Substitutions in a nanobody against a bacterial methionine–tRNA ligase

The starting design was a 122-residue nanobody, placed against a methionine–tRNA ligase sequence, possibly a single domain, from a bacterium of the candidate phyla. The structures and binding outcomes we will look at were all computed, and none was measured.

Target: MEFKPEITLKDFEKLDIRVATVLEASVVEGSDKLIRLVFDLGNGVKRQILTGMAKWYSPLDCIGKQTLILANLAPRKMMGLFSEGMLLSVGSDNNSKPILILLEDKVENGEEVH

Starting nanobody: QVQLQESGGGLVQAGGSLRLSCAASGNFSSIYEMGWYRQAPGKERELVAGIIDGGKTNYADSVKGRFTISRDNAKNTVYLQMNSLKPEDTAVYYCAVVAKLYGGSRYYSVYWGQGTQVTVSS

Predicted structure:
């Protein structure tokens, strides 16, 4: 096992990782890989995120789950839609099921990970 | 645009059975997934079961072995057979449909029914 290069605490603090709940979920026509998720971060704040989970998860599987997102990733265009962050998950590659990171207890949306 | 007609709810004694139905109609070109959510008083809405067009199913752990989801694609109808009902199953049950509309967006959206009450007495 080879770790990534060391970082400082200031480097970690650049990451805006938040608790969020899936409000909306849909599959994207023309893609067998993408699920479109709309996350609630609380206080009327939302994020649309596209994630490559459609082979393993359906839209109805995703709605209502509370998980972790990286909220300050620069938006990326995917299939003509913007992804405004990144869903954090555990998986080795695109050929294995990504494992969602669910919280042990429910917390308020928008809570910061530190 | 999309209309969901739920039926089959009601009052039943513990250990009993009910079958919920939900027929979808409207200006949709295809239905990707159909399913059921429920919301008990004071609790959040939770997935009960879902079924995609290819027949793959998903169930909440609390209902596995007791509930069976099925769908009739010719009638655009989803069914939930609920056996061995418990007082904890008491909730409003909502039909959910993931569908694409004619002339709509490039993605399938979720549409909700108005809900049907299921009450399980002890």

Numbering runs sequentially along each chain rather than following an antibody scheme, and every substitution is in the binder.

The nanobody sat across two neighbouring features of the target. One was a short helix made of P59, L60 and D61. The binder surrounded the target's L60 with E33 from CDR1, Y37 and L47 from the framework, and A96, V98 and V110 from CDR3, while its N58 hydrogen-bonded to the target's D61. The other was a strand running from A25 to V28 and into a loop at E29, where the binder's R106 and Y108 paired with the target backbone to backbone. Salt bridges joined the binder's K100 to the target's E29, and the binder's E44 to the target's K106.

1. Let us begin in CDR1, with E33D. The binder's glutamate hydrogen-bonded to the target's S58 and to the backbone of L60, and also leaned against L60. What E33D produced was weaker predicted binding, so the starting design remained the running best. Aspartate kept the bond to S58 and the contact with L60, but lost the backbone bond, and the binder's Y32 came away from the target's P59. The charge was the same, so the likely problem was reach: aspartate is one carbon shorter.

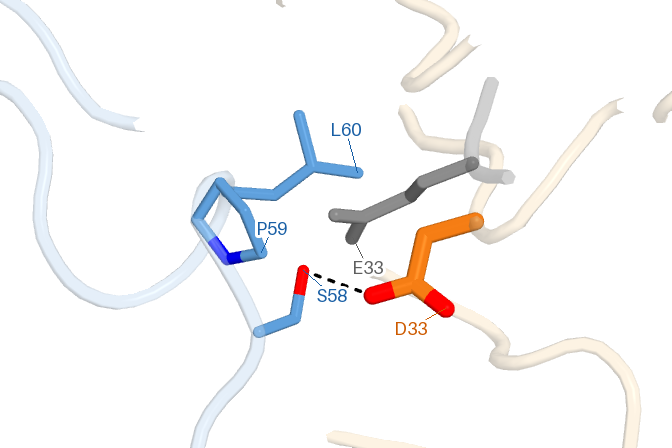
E33D beside the target's S58, P59 and L60, with the old side chain gray, the new one orange and the target's residues blue, as in the other close-ups. The close-ups each come from a single predicted structure, whose polar contacts are dashed; the text follows the consensus of the predictions, so the two can differ.

2. Next came Y108L, in CDR3. This tyrosine rested on the target's V27, and its backbone hydrogen-bonded to both S26 and V27. Carrying Y108L, the binder was predicted to form a much weaker interaction than the running best, and the mutant was dropped. It could not be placed reliably on the target, so there were no new contacts to inspect. Leucine has the same backbone groups to offer, which suggests that the tyrosine side chain helped hold this stretch of loop against the strand.

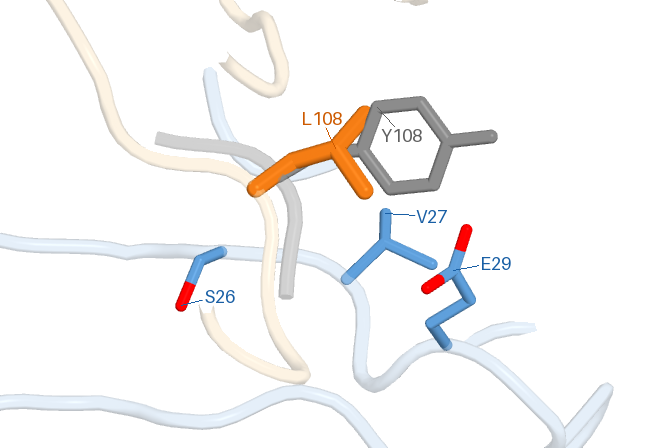
Y108L, shown with the target's S26, V27 and E29.

3. One position along, S109F put a large ring in place of a serine that only grazed the target's S26. Predicted affinity was similar to that of the running best, and the serine stayed. The phenylalanine settled against S26, and the binder's R106 and Y107 gained contact with the target's V28. But R106 let go of the target's G80, and the binder's Y108 lost its bond to S26. There was evidently room for a ring in the model, though the gains and losses may have cancelled.

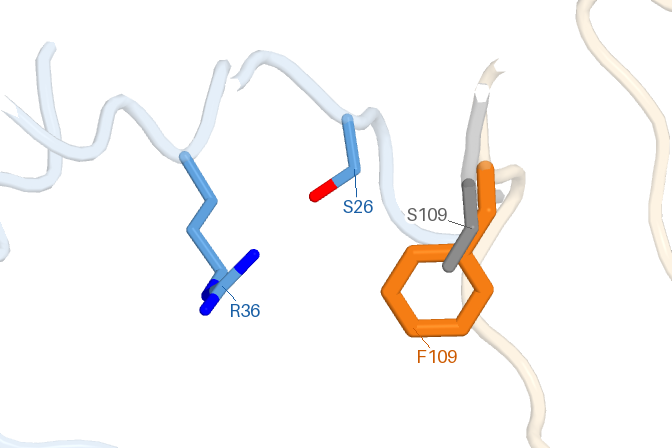
S109F, shown with the target's S26 and R36.

4. V110T made a CDR3 side chain more polar while keeping its shape. The valine lay against the target's L60 and I63. In the prediction, this mutant performed on par with the running best, and it was not taken forward. Threonine still touched I63, gave up L60, and hydrogen-bonded to the backbone of the target's A25. The new bond plausibly made up for the lost hydrophobic contact.

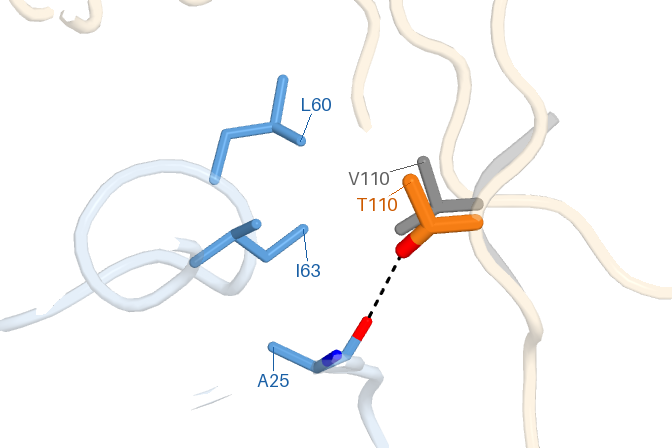
V110T, shown with the target's A25, L60 and I63.

5. E33V returned to the glutamate that bonded to the target's S58 and L60 backbone. What this substitution produced was far weaker predicted binding, and the running best stood. No dependable binding arrangement emerged. Valine has no side-chain atom that can accept a hydrogen bond, so it presumably forfeited both bonds, where aspartate had saved the one to S58.

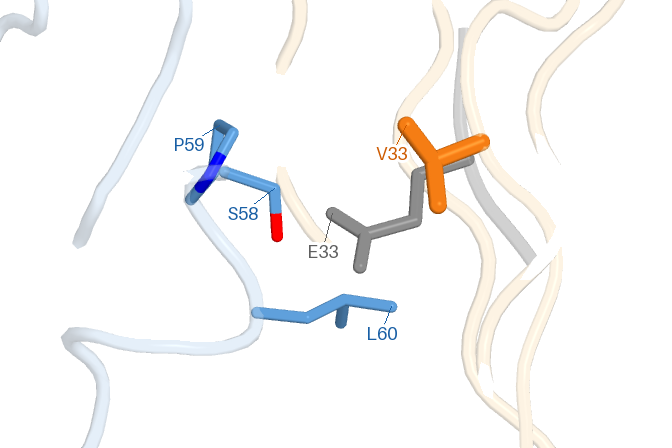
E33V, shown with the target's S58, P59 and L60.

6. Y108V placed a small, branched residue where the tyrosine lay on the target's V27 and paired with the strand. With it, the modelled interaction was much weaker than that of the running best, and the tyrosine was kept. As with leucine, the binder's position on the target was unresolved. Valine generally suits strands, but that did not rescue it, perhaps because it was too short to cover the surface the tyrosine had covered.

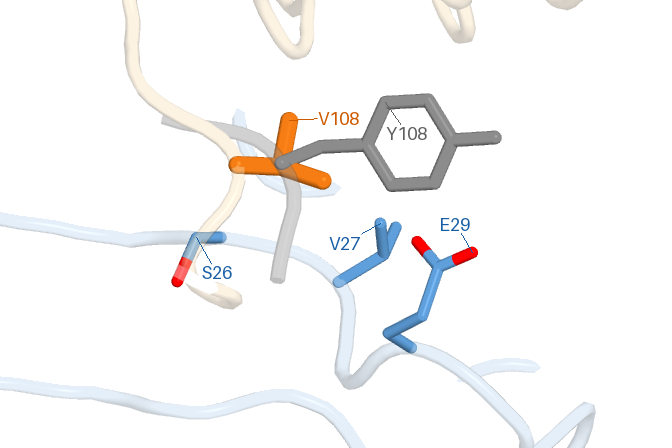
Y108V, shown with the target's S26, V27 and E29.

7. In CDR2, N58S shortened the asparagine that hydrogen-bonded to the target's D61. The mutant's predicted affinity was about level with the running best, which stayed in place. The serine bonded to D61 too, while elsewhere the binder's R106 lost its bond to the backbone of the target's G80. An amide and a hydroxyl can each donate a hydrogen bond to a carboxylate, and either seemed sufficient here.

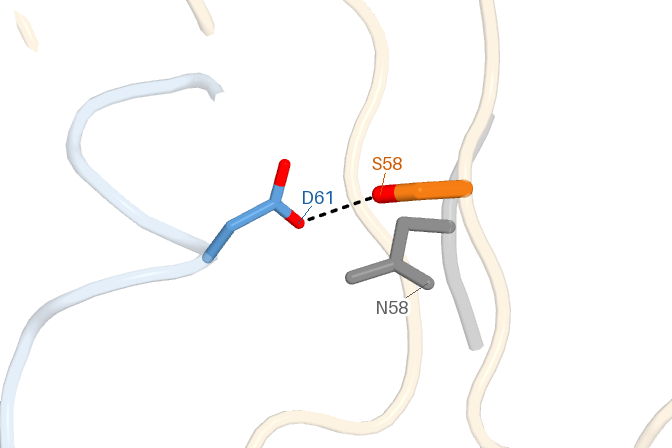
N58S, shown with the target's D61.

8. Y108K brought a long, positively charged side chain to the tyrosine's place on the target's V27. Against the target, this mutant was predicted to perform worse than the running best, and it was set aside. Lysine preserved the backbone bonds to S26 and V27, still lay on V27, and formed a salt bridge with the target's E29. However, the binder's K100 lost its own bridge to E29, so the new one merely replaced it. Lysine's length and charge may explain why it held a pose when leucine and valine did not, though it was apparently no full substitute for the ring.

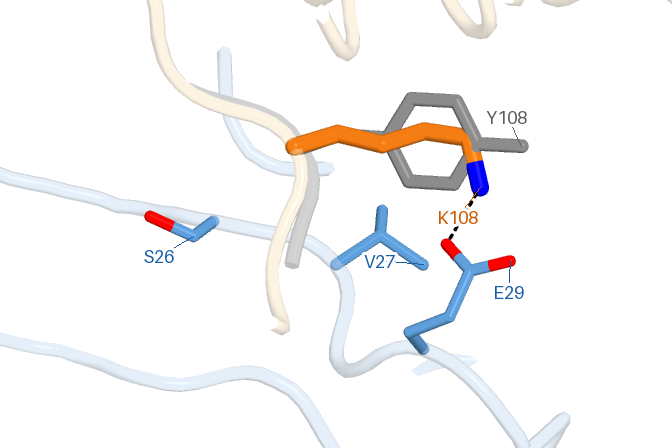
Y108K, shown with the target's S26, V27 and E29.

9. At the base of CDR3, A96W exchanged an alanine that touched the target's L60 for the largest side chain available. What came out was much weaker predicted binding, and the alanine was retained. The model found no convincing way to seat the binder. The alanine was among the residues enclosing L60, and tryptophan probably filled the space that the target's leucine needed.

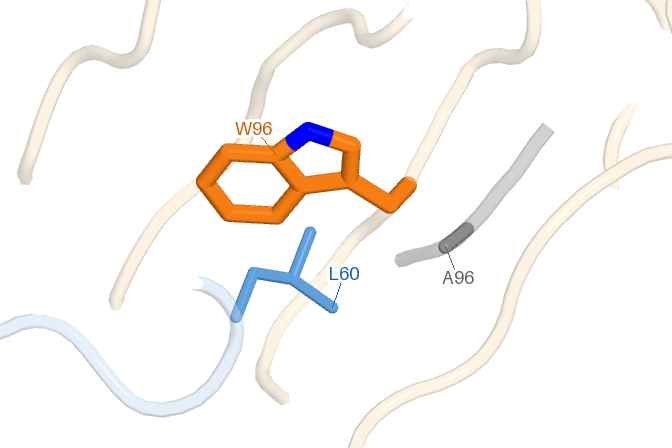
A96W, shown with the target's L60.

10. Y32F removed just a hydroxyl group from the CDR1 tyrosine that rested against the target's V27 and P59. Carrying Y32F, the binder was computed to interact far more weakly than the running best, and the substitution was discarded. No trustworthy pose was obtained. The contacts do not explain this, since the tyrosine had shown no hydrogen bond to the target. Its hydroxyl might have helped to organise the binder's own loops, but that is conjecture.

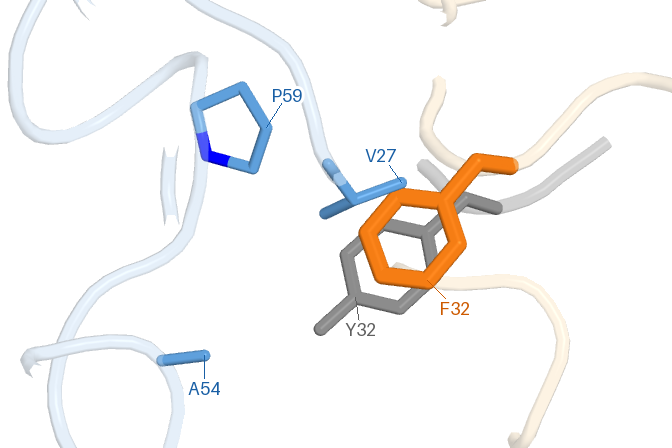
Y32F, shown with the target's V27, A54 and P59.

11. V98I added one carbon to a CDR3 valine that touched the target's P59 and L60. Predicted affinity was lower than for the running best, so the valine stayed. Isoleucine touched the same residues, and the losses appeared further along the loop: the binder's R106 left the target's G80, and its Y107 left the target's S26. The fit over the helix may already have been snug, so that the extra bulk nudged CDR3 out of position.

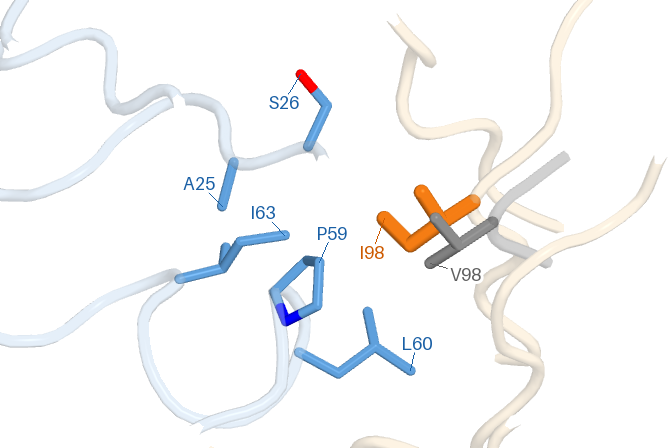
V98I, shown with the target's A25, S26, P59, L60 and I63.

12. A96Y put another aromatic residue in place of the alanine beside the target's L60. In the calculation it performed far worse than the running best, which was still the starting design. Again, the complex could not be modelled with any assurance. Tyrosine is smaller and more polar than tryptophan, yet it fared similarly, which points to lack of room as the shared cause.

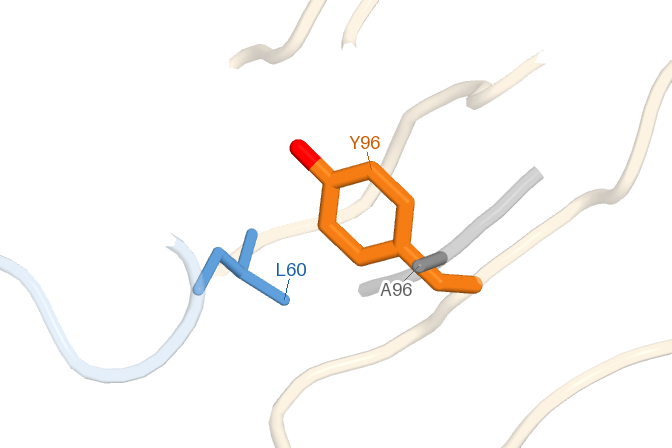
A96Y, shown with the target's L60.

13. K56R took us back to CDR2, where the binder's lysine only brushed the target's K55 and W56. What K56R produced was tighter predicted binding, and this mutant became the running best. The arginine lay against the target's W56 and hydrogen-bonded to its backbone. Its flat guanidinium group reaches further than lysine's amine and offers more hydrogen-bond donors, which likely let it engage this loop. The gain came even though the binder's R106 lost some contact with the target's G80, its Y108 lost the bond to the target's S26, and its E33 now sat near the like-charged D61 of the target.

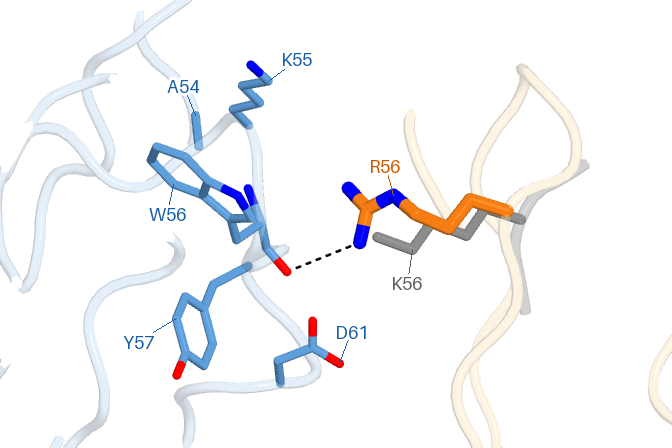
K56R, shown with the target's A54, K55, W56, Y57 and D61.

14. On that background, N58R replaced the asparagine bonded to the target's D61. With this arginine added, the binder's predicted interaction was weaker than that of the running best, and the asparagine was kept. Locally things looked attractive, with a salt bridge to D61 and a hydrogen bond to the target's S58. But the binder's E33 lost its bond to the L60 backbone, and its Y32 lost contact with the target's P59. We saw those same losses with E33D. The long side chain probably disturbed the grip on the helix, which asparagine and serine had left intact.

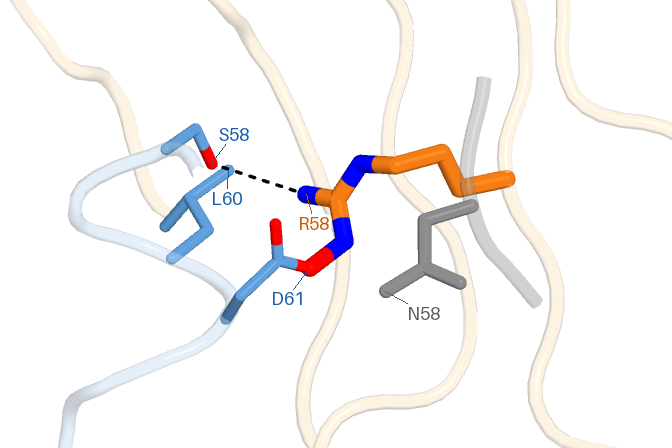
N58R, shown with the target's S58, L60 and D61.

15. R56F put an aromatic ring in place of the arginine that lay on the target's W56 and bonded to its backbone. Modelled affinity fell below that of the running best, so the arginine stayed. Phenylalanine made no lasting contact with the target, although the binder's R106 and Y108 recovered the contacts they had lost with K56R. A nearby tryptophan was not enough to recruit a ring, and this position seemed to need arginine's reach and hydrogen bonding.

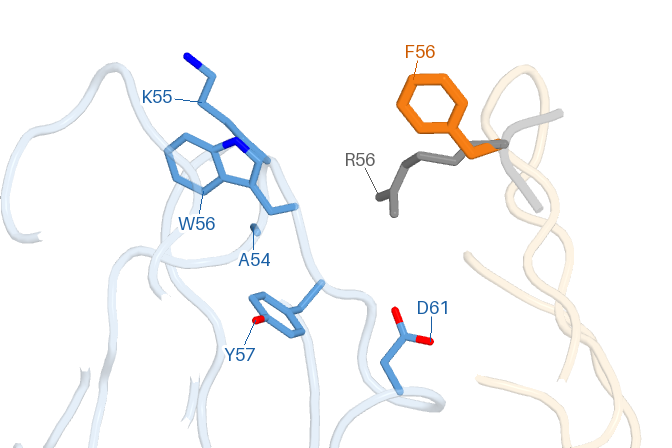
R56F, shown with the target's A54, K55, W56, Y57 and D61.

16. G54N added a side chain to a CDR2 glycine that had no consistent contact with the target. The mutant was predicted to perform on par with the running best, and it was not adopted. Asparagine also stayed clear of the target. The binder's R56 moved its hydrogen bond from the backbone of the target's W56 to that of K55, and the binder's Y108 regained its bond to the target's S26. The position probably lay too far out to matter much.

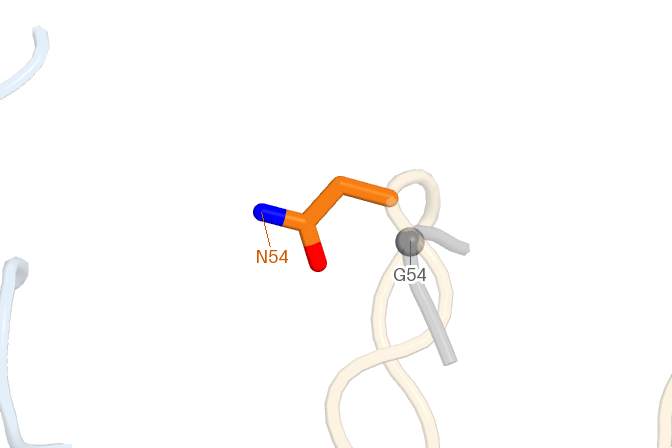
G54N, with no target residue near enough to be drawn.

17. E33M replaced the glutamate that bonded to the target's S58 and L60 backbone, and that now also sat close to its D61. What E33M gave was much weaker predicted binding, leaving the K56R design as the running best. Its placement on the target was too uncertain to read. Methionine is about as long as glutamate and would remove any repulsion from D61, but it is a poor hydrogen-bond acceptor. Taken with aspartate and valine, this suggests that both the carboxylate and its reach mattered.

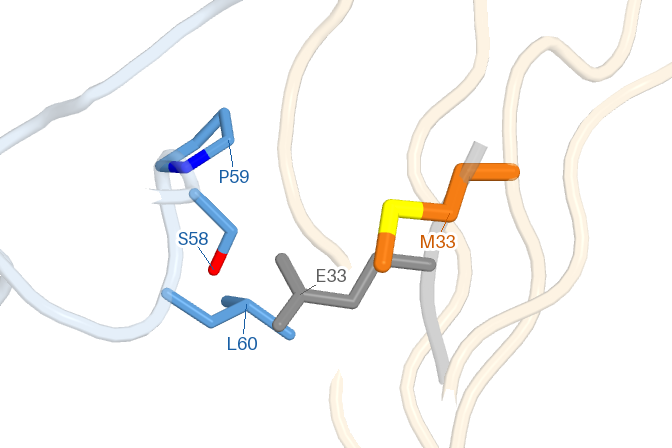
E33M, shown with the target's S58, P59 and L60.

18. S109N changed the CDR3 serine that, in the running best, skimmed the target's A25 and S26. Carrying S109N, the binder was predicted to form a stronger interaction, and this mutant became the running best. The asparagine itself made only glancing contact with the target's S26 and R36, so the contacts do not account for the gain. An effect on the shape of the loop is possible, but was not demonstrated.

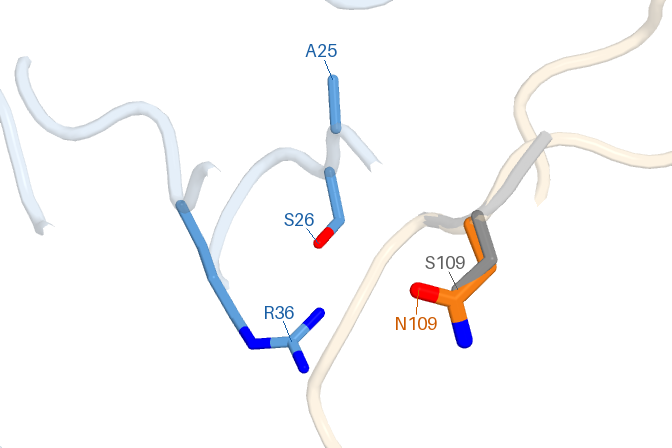
S109N, shown with the target's A25, S26 and R36.

The best design overall was therefore K56R/S109N. It was predicted to bind far better than the starting design, although confidence in its modelled interface was only moderate.

Final nanobody: QVQLQESGGGLVQAGGSLRLSCAASGNFSSIYEMGWYRQAPGKERELVAGIIDGGRTNYADSVKGRFTISRDNAKNTVYLQMNSLKPEDTAVYYCAVVAKLYGGSRYYNVYWGQGTQVTVSS

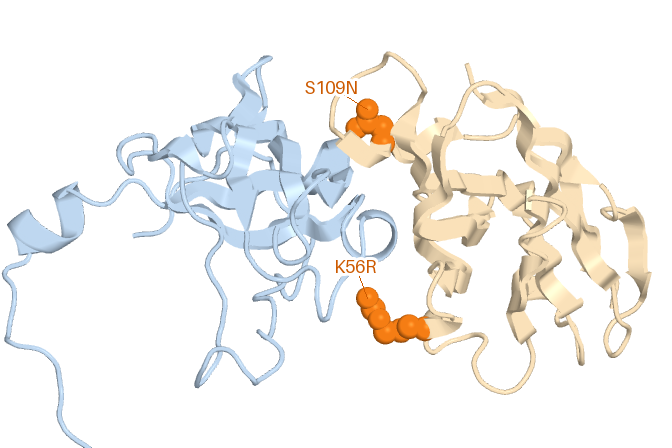
The whole final complex, with the target pale blue, the binder pale orange, and the side chains that differ from the start shown as orange spheres.

So what did this target want from a binder? Above all, the predictions favored a close fit around its P59 and L60. On the binder, that meant glutamate at 33 to reach the target's S58 and L60 backbone, tyrosine at 32 with its hydroxyl intact, a small alanine at 96, and valine at 98. Along the target's strand, they favored backbone pairing with V27, supported by tyrosine at binder position 108. The binder's Y37, E44, L47, K100, R106 and Y107 also held contacts from start to finish, but were never varied.

The predicted gains came at the margins, from arginine at binder position 56, reaching the loop around the target's W56, and from asparagine at 109. Binder position 58 did equally well with asparagine or serine as a small donor to the target's D61, while 110 tolerated threonine and 54 tolerated asparagine. The predictions argued against adding bulk around the target's L60, shortening or removing the binder's carboxylate at 33, replacing its ring at 108, or putting phenylalanine at 32 or 56. They also disfavored new salt bridges that came at the cost of existing contacts.